# Designing a minibinder against a VirB7 lipoprotein

The surface covered by this binder is largely helical, with aromatic and aliphatic side chains lying among polar and charged ones. It belongs to the putative type IV secretion system lipoprotein VirB7 from Bacteroidota. The binder is a 70-residue protein with three helices. All structures and binding outcomes here are computed, not measured.

Target sequence: MKKIVFFTLILAGLASCQNATDVPQLELTLSKEIKKNTELSTFIMQAKDNANELARGCVEMHEKAQQYLTVNFDSLDTAQQEQLVKLDYEYVEMWYKFNVKFTEQTVQLMEYLKDESIPKEELIEMGKSIAQVNTFVQELKDTYGQDLKLDPYPAPVQ

Starting binder: LKGLSPDKEEIMFGALVGLAIFKREQGKSEDEIKEKLMEIVRKFDDDDDEVEEFVDEVLDEAEEEMEENQ

Here is the predicted structure of the unmutated complex.
Amino acid sequence: MKKIVFFTLILAGLASCQNATDVPQLELTLSKEIKKNTELSTFIMQAKDNANELARGCVEMHEKAQQYLTVNFDSLDTAQQEQLVKLDYEYVEMWYKFNVKFTEQTVQLMEYLKDESIPKEELIEMGKSIAQVNTFVQELKDTYGQDLKLDPYPAPVQ
Amino acid sequence: LKGLSPDKEEIMFGALVGLAIFKREQGKSEDEIKEKLMEIVRKFDDDDDEVEEFVDEVLDEAEEEMEENQ
Repeated sequence: MKKIVFFTLILAGLASCQNATDVPQLELTLSKEIKKNTELSTFIMQAKDNANELARGCVEMHEKAQQYLTVNFDSLDTAQQEQLVKLDYEYVEMWYKFNVKFTEQTVQLMEYLKDESIPKEELIEMGKSIAQVNTFVQELKDTYGQDLKLDPYPAPVQ
Repeated sequence: LKGLSPDKEEIMFGALVGLAIFKREQGKSEDEIKEKLMEIVRKFDDDDDEVEEFVDEVLDEAEEEMEENQ
């Protein structure tokens, strides 16, 4: 009955998301061995960068939405209602675009696992690094997923 | 799975669990997710029973992790 305390500590870092100016940031330290493998280290760092871009997007969209969330949707004028619906579409699109990258990342990781020329130790470090990215993304979803529960109101046009 | 060391299999499993969770949260059906996972894992093993067993374990773990985060 062992807990992985490492993942819990990452979640604790995001628990203070009430401060909308705090942009969570994933930090990865790569070993000397994996840094010599330019392809693998580039892959890992791109995965980190994509996750950190998502984090910035989540905070930005959350901040924009907050100016409307303190009032009743029906009490907003027409322009404000349209802006809020547009923000919701942009938020969904941001996560959809990230999902495309995340899917491609997962497929590419599988291709590396098939590559017999890559040392096992480097593959294990890659796997652990991608697991950290994965955990970070899940924490972003848990923190900012409440913003996604805004069902789109009727489209402003059409 | 054929041709995978236990360490590689663990990495693969964790990555696929993450993918399954993410796809489910996008509203993909369980059947769509399973089909995608089967497609990926078949690249490592041509025994459909072993592939399906592995994928079912991934899907079970994804469901457990989503329940724990509630």

At the outset, the binder's first helix supplies most of the contacts, running from target Lys120 and Ile124, past Leu113 and Met110, to Phe102 and Trp95. Every edit is made in the binder, and each variant is compared with the working design, the best one so far.

## 1. Position 26

With methionine in place of Gln26, one would expect much tighter binding. Glutamine hydrogen-bonds to target Asn99, whereas methionine packs against target Trp95 and Lys141. A flexible, nonpolar side chain plausibly suits the tryptophan ring. The pose also shifts, and binder Lys8 gains a salt bridge to target Glu116, so the benefit may not be purely local. This variant becomes the working design.

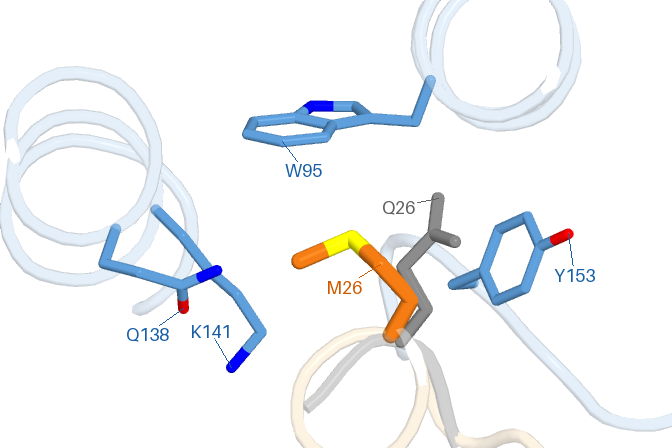
Methionine in place of Gln26 near target Trp95 and Lys141, with the old binder overlaid on the new pose (old side chain gray, new orange, target residues blue). Each close-up shows one of several predicted models, with close polar atoms joined by dashes; the discussion ignores those that don't recur across predictions.

## 2. Positions 21, 25, 26 and 28

If we introduce threonine in place of Ile21, glutamine in place of Glu25, phenylalanine in place of Met26 and tyrosine in place of Lys28, predicted binding stays about the same. In a shifted pose, the new rings reach target Leu148, Leu150 and Asp151, while position 25 gives up its salt bridge to target Lys141. Gains and losses may cancel, and the edits are not kept.

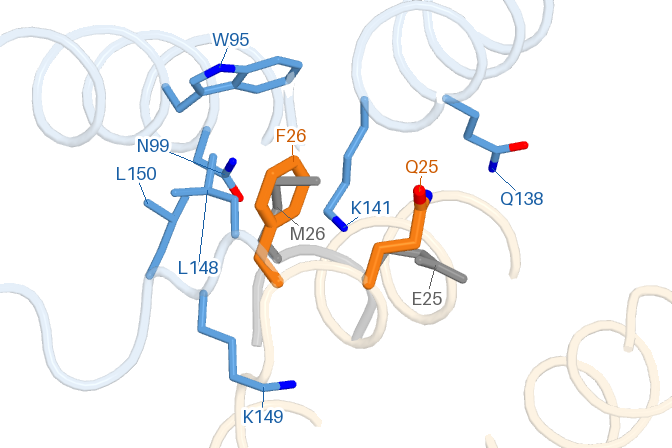
Phenylalanine in place of Met26 and glutamine in place of Glu25, with target Trp95, Lys141, Leu148 and Leu150.

## 3. Position 69

Arginine in place of Asn69 lowers the predicted affinity. Asparagine has no stable contact, while arginine hydrogen-bonds to target Gln138 and forms a salt bridge with target Asp142. However, binder Glu25 loses its salt bridge to target Lys141 and now lies close to Asp142. Repulsion between these carboxylates may outweigh the new pairing. The working design stands.

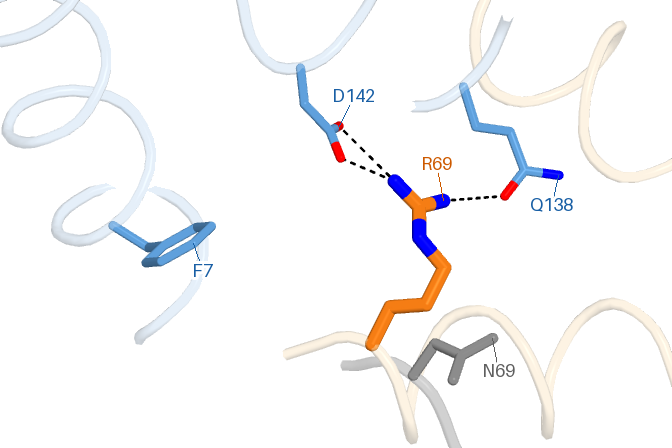
Arginine in place of Asn69, with target Gln138 and Asp142.

## 4. Positions 10, 21 and 23

Should the binder carry tyrosine in place of Glu10, leucine in place of Ile21 and arginine in place of Lys23, its predicted affinity falls sharply. No reliable pose emerges. Of the original residues, only Lys23 is firmly engaged, hydrogen-bonding to target Asn99 and Thr103. Arginine's broader tip might fit poorly there, but the edits cannot be separated, and all are dropped.

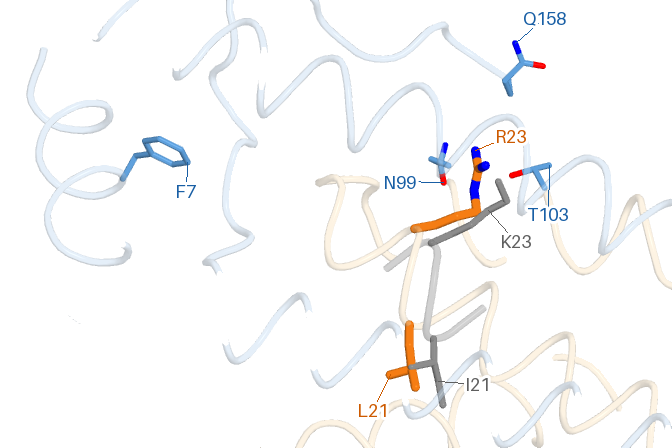
Arginine in place of Lys23 and leucine in place of Ile21, with target Phe7, Asn99 and Thr103.

## 5. Positions 7, 15, 22 and 64

The binder receives glutamine in place of Asp7, tryptophan in place of Ala15, serine in place of Phe22 and leucine in place of Glu64, and its computed affinity drops steeply. Tryptophan finds broad packing around target Thr106 and Leu109, but the pose moves. Serine hydrogen-bonds to target Asn99 while abandoning Phe98 and Phe102, and position 7 loses its salt bridge to target Lys120. Lost aromatic packing is one likely cost. The variant is set aside.

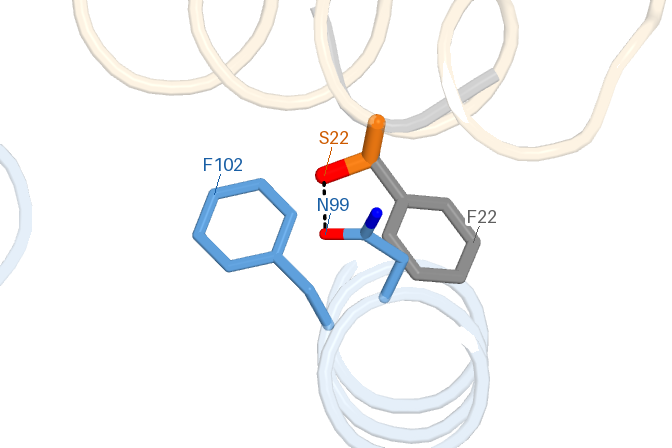
Serine in place of Phe22 beside target Asn99 and Phe102, with the old binder overlaid on the new pose.

## 6. Positions 11, 40 and 61

Swapped into the working design, methionine in place of Ile11, leucine in place of Ile40 and glutamine in place of Glu61 greatly impair modelled binding. As the pose shifts, position 11 loses target Ile124, position 40 loses target Val107, and position 61 loses a salt bridge to target Lys3. Even conservative hydrophobic exchanges can apparently loosen a fit, although no single edit is isolated. None is kept.

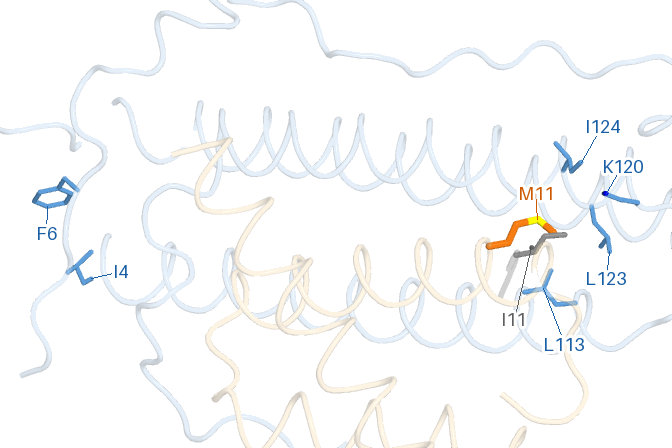
Methionine in place of Ile11, with target Leu113, Leu123 and Ile124.

## 7. Position 18

With serine in place of Gly18, one would expect far weaker binding. Both residues make a backbone hydrogen bond to target Asn134, so the contacts do not explain the loss. The helices may approach too closely here to accommodate a side chain. Glycine stays.

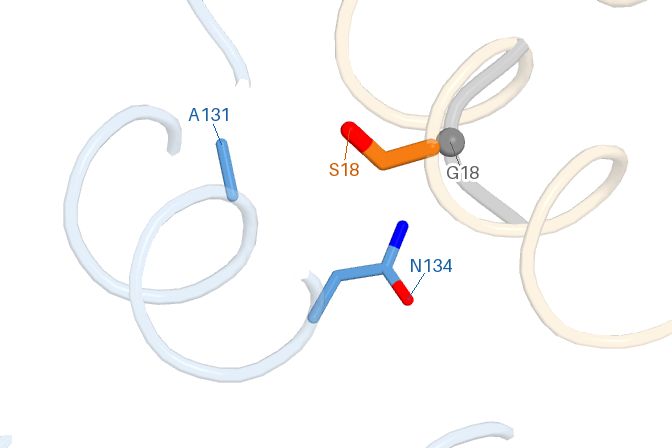
Serine in place of Gly18, with target Ala131 and Asn134.

## 8. Position 21

If we introduce methionine in place of Ile21, the prediction is much looser binding. Isoleucine has no consistent target contact, and methionine only grazes target Gln138. Yet the pose shifts, binder Gly18 loses its hydrogen bond to target Asn134, and binder Lys23 no longer packs against target Thr103. Position 21 may therefore influence how the helix sits. Isoleucine stays.

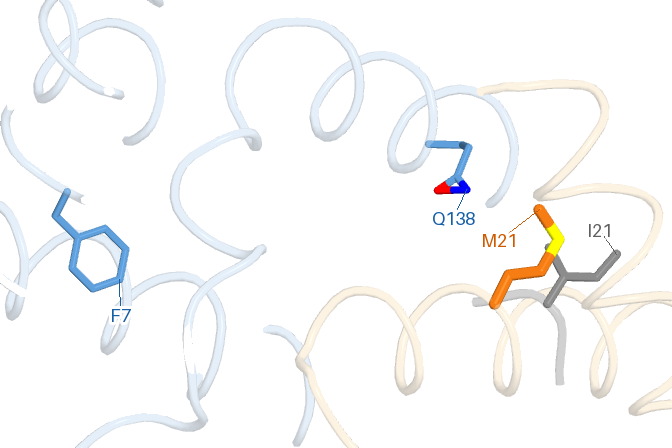
Methionine in place of Ile21, with target Phe7 and Gln138.

## 9. Positions 14, 21, 25 and 68

Predicted affinity diminishes with glutamate in place of Gly14, threonine in place of Ile21, glutamine in place of Glu25 and alanine in place of Glu68. None of the new side chains engages the target firmly. In the altered pose, position 25 loses its salt bridge to target Lys141, and binder Gly18 its bond to target Asn134. These poorly compensated losses may explain the decline, and the edits are discarded.

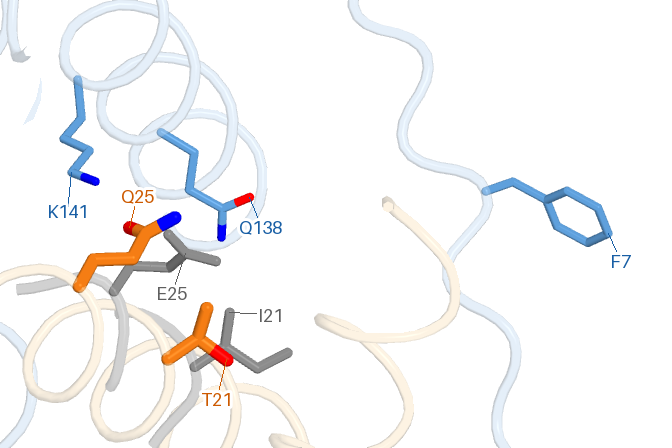
Glutamine in place of Glu25 and threonine in place of Ile21, with target Gln138 and Lys141.

## 10. Positions 7, 11, 12 and 21

Should the binder carry tyrosine in place of Asp7, leucine in place of Ile11, isoleucine in place of Met12 and threonine in place of Ile21, its expected affinity falls a long way. The complex cannot be placed with confidence. The original Ile11 and Met12 together cover target Met110, Leu113, Leu123 and Ile124, so reshaping both could disrupt this nonpolar patch. The working design is unchanged.

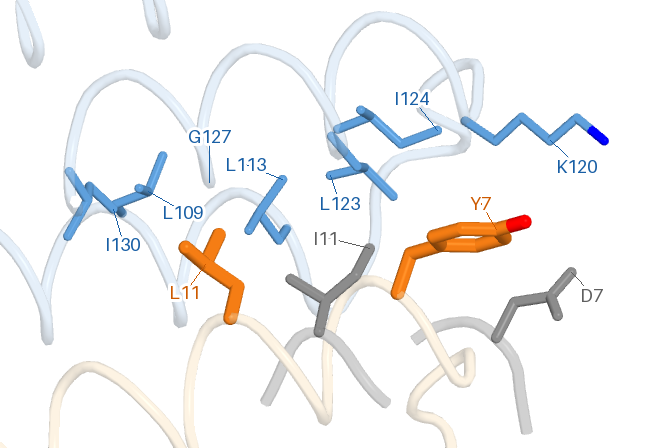
Leucine in place of Ile11 and tyrosine in place of Asp7, with target Leu113, Lys120, Leu123 and Ile124.

## 11. Positions 1, 7, 25 and 43

The binder receives methionine in place of Leu1, tyrosine in place of Asp7, glutamine in place of Glu25 and isoleucine in place of Lys43, and its predicted affinity rises. The pose shifts, and tyrosine trades a salt bridge for packing against target Lys120, Leu123 and Ile124. Glutamine also gives up a salt bridge but hydrogen-bonds to target Lys141 and Asp142, as a neutral amide can between opposite charges. Isoleucine packs against target Lys114, while position 1 remains unengaged. Credit belongs to the set, which is carried forward whole.

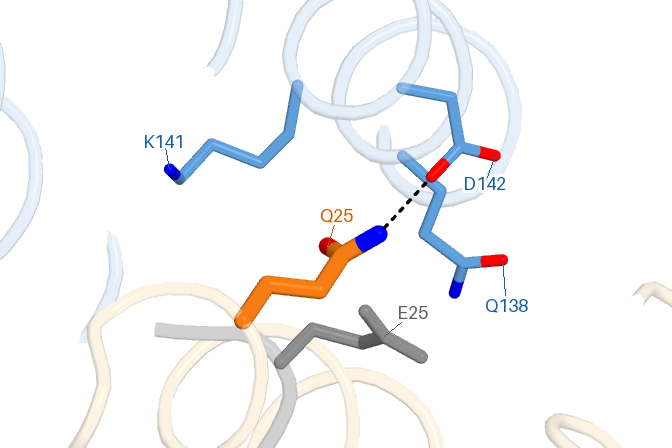
Glutamine in place of Glu25, with target Gln138, Lys141 and Asp142.

## 12. Position 11

Swapped in alone, leucine in place of Ile11 severely impairs predicted binding. Isoleucine nestles against target Leu113, Leu123 and Ile124, whereas leucine yields no dependable pose. The two are isomers that branch at different carbons, which suggests that shape matters here beyond hydrophobicity. This edit may also account for much of the loss in variant 10. Ile11 is retained.

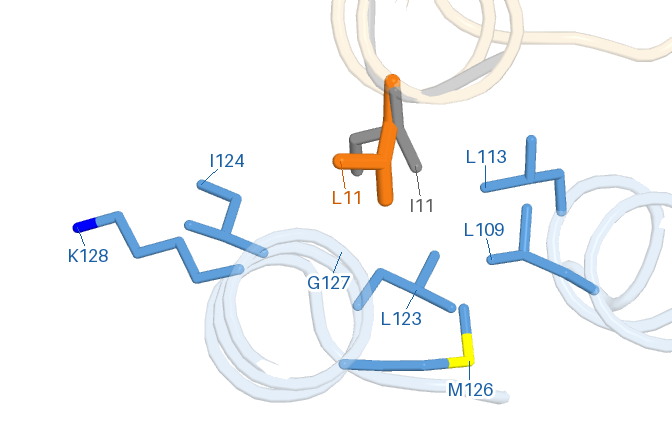
Leucine in place of Ile11, overlaid on the earlier design's pose, with target Leu113, Leu123 and Ile124.

## 13. Positions 8, 15, 21 and 28

With asparagine in place of Lys8, isoleucine in place of Ala15, tyrosine in place of Ile21 and arginine in place of Lys28, one would expect much weaker binding. No pose is trustworthy. Lys8 normally bonds to the backbone of target Leu113 and pairs with target Glu116, a role for which asparagine is probably too short and lacks the charge. Added bulk at positions 15 and 21 could also interfere. The edits are dropped.

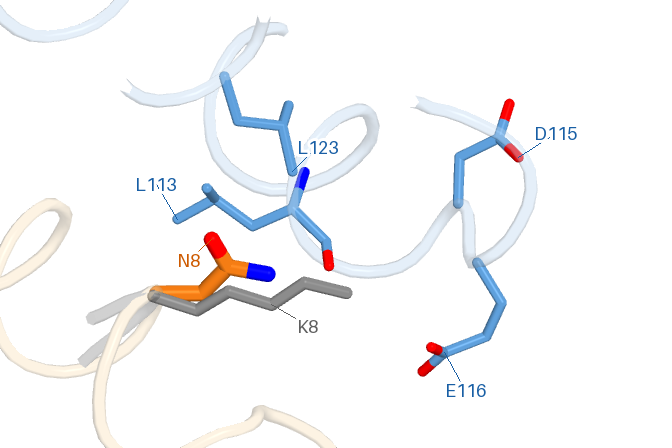
Asparagine in place of Lys8, overlaid on the earlier design's pose, with target Leu113 and Glu116.

## 14. Positions 7, 15 and 28

If we introduce methionine in place of Tyr7, asparagine in place of Ala15 and valine in place of Lys28, modelled binding becomes far looser. Methionine keeps tyrosine's partners, and position 28 loses only a glancing contact. Asparagine adds a hydrogen bond to target Asn134, but puts a polar group against target Leu109, and binder Ile11 loses target Ile124. Crowding at position 15 is a possible, unproven cause. The variant is not adopted.

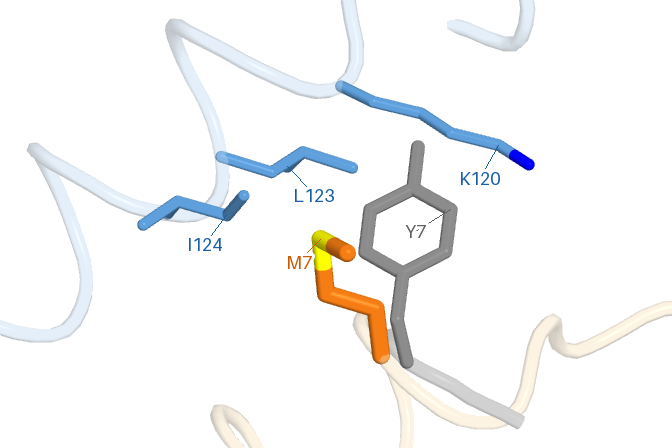
Methionine in place of Tyr7, with target Lys120, Leu123 and Ile124.

## 15. Positions 19, 40 and 69

Predicted affinity improves with tyrosine in place of Leu19, leucine in place of Ile40 and arginine in place of Asn69. Position 19 still packs against target Phe102 and Thr106, now with an aromatic ring, and position 40 keeps target Val107. Arginine again reaches target Gln138 and Asp142. Unlike in variant 3, position 25 is now neutral, which may let that salt bridge form without accompanying repulsion. The individual contributions are unresolved, and all three edits enter the working design.

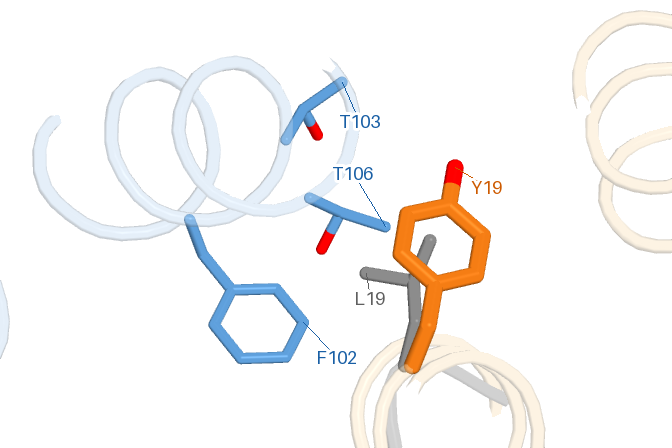
Tyrosine in place of Leu19, with target Phe102, Thr103 and Thr106.

## 16. Positions 4, 12 and 22

Should the binder carry glutamine in place of Leu4, tryptophan in place of Met12 and methionine in place of Phe22, its computed affinity plunges. No convincing pose remains. Phe22 normally rests among target Trp95, Phe98, Asn99, Phe102 and Val137, where methionine may not reproduce a ring's fit. Tryptophan could also be too bulky against target Met110 and Leu113. None of the edits is kept.

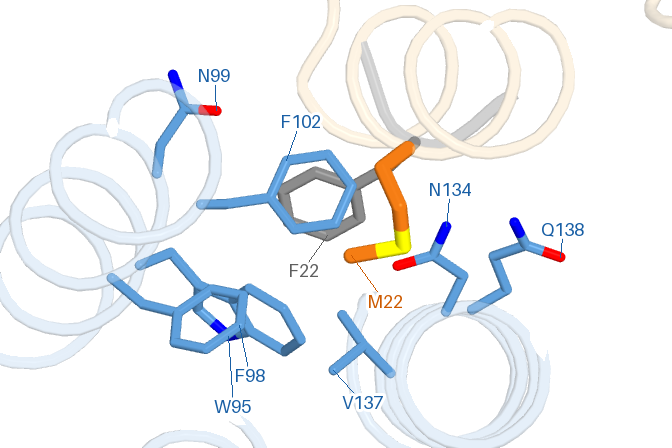
Methionine in place of Phe22, overlaid on the earlier design's pose, with target Trp95, Phe98, Phe102 and Val137.

## 17. Position 7

Glutamate in place of Tyr7 leaves predicted affinity about the same. It gives up packing against target Leu123 and Ile124 but forms a salt bridge with target Lys120. Charge pairing and nonpolar packing seem roughly interchangeable at this position. With no clear gain, tyrosine stays.

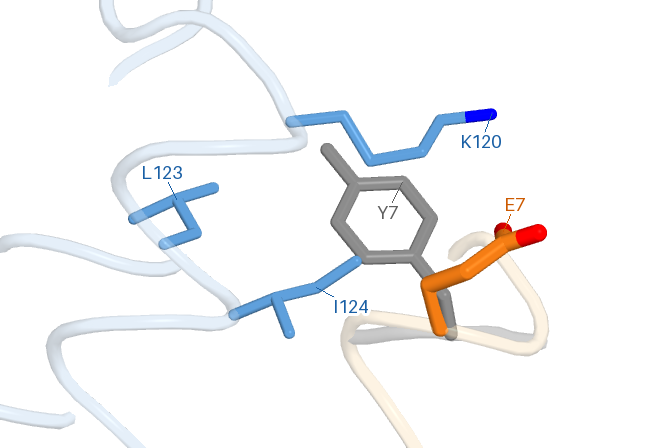
Glutamate in place of Tyr7, with target Lys120, Leu123 and Ile124.

## The resulting design

The best design is variant 15, which accumulates the edits of variants 1, 11 and 15. Its interface is modelled with confidence, and it is predicted to bind much more tightly than the starting binder.

Final binder: MKGLSPYKEEIMFGALVGYAIFKRQMGKSEDEIKEKLMELVRIFDDDDDEVEEFVDEVLDEAEEEMEERQ

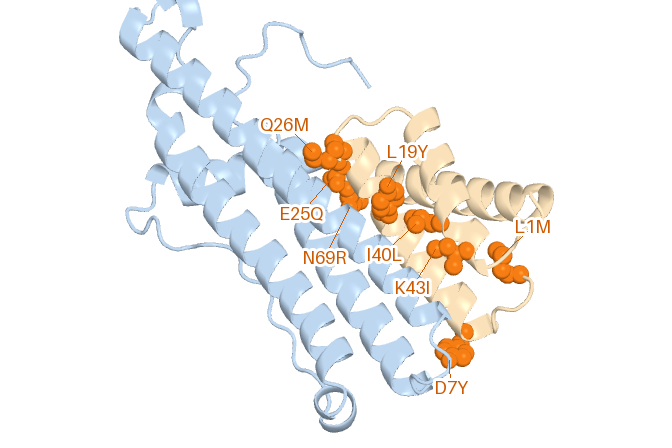
The final complex, with the target pale blue, the binder pale orange and side chains that differ from the start as orange spheres.

## What this target wants from a binder

The predictions favor a helix anchored on two hydrophobic patches. At one, binder Ile11 fits target Leu113, Leu123 and Ile124, with binder Met12, Leu16 and Phe44 covering nearby Met110. At the other, binder Phe22, Tyr19 and Met26 meet the aromatic surface formed by target Trp95, Phe98 and Phe102. Single edits support isoleucine at 11 and methionine over glutamine at 26, while the case for a ring at 22 rests on combined edits.

Between these anchors, the predictions favor glycine at binder position 18 and, less certainly, alanine at 15. Around them, they favor long polar side chains: binder Lys8 toward target Glu116, Lys23 toward Asn99 and Thr103, and Arg69 toward Asp142, the last in the company of a neutral Gln25. Position 7 accepts either tyrosine or glutamate.

The changes to avoid, by these predictions, are leucine at 11, serine at 18, methionine at 21, and Arg69 together with Glu25. On this surface, a new contact seems to help only when the rest of the helix keeps its fit.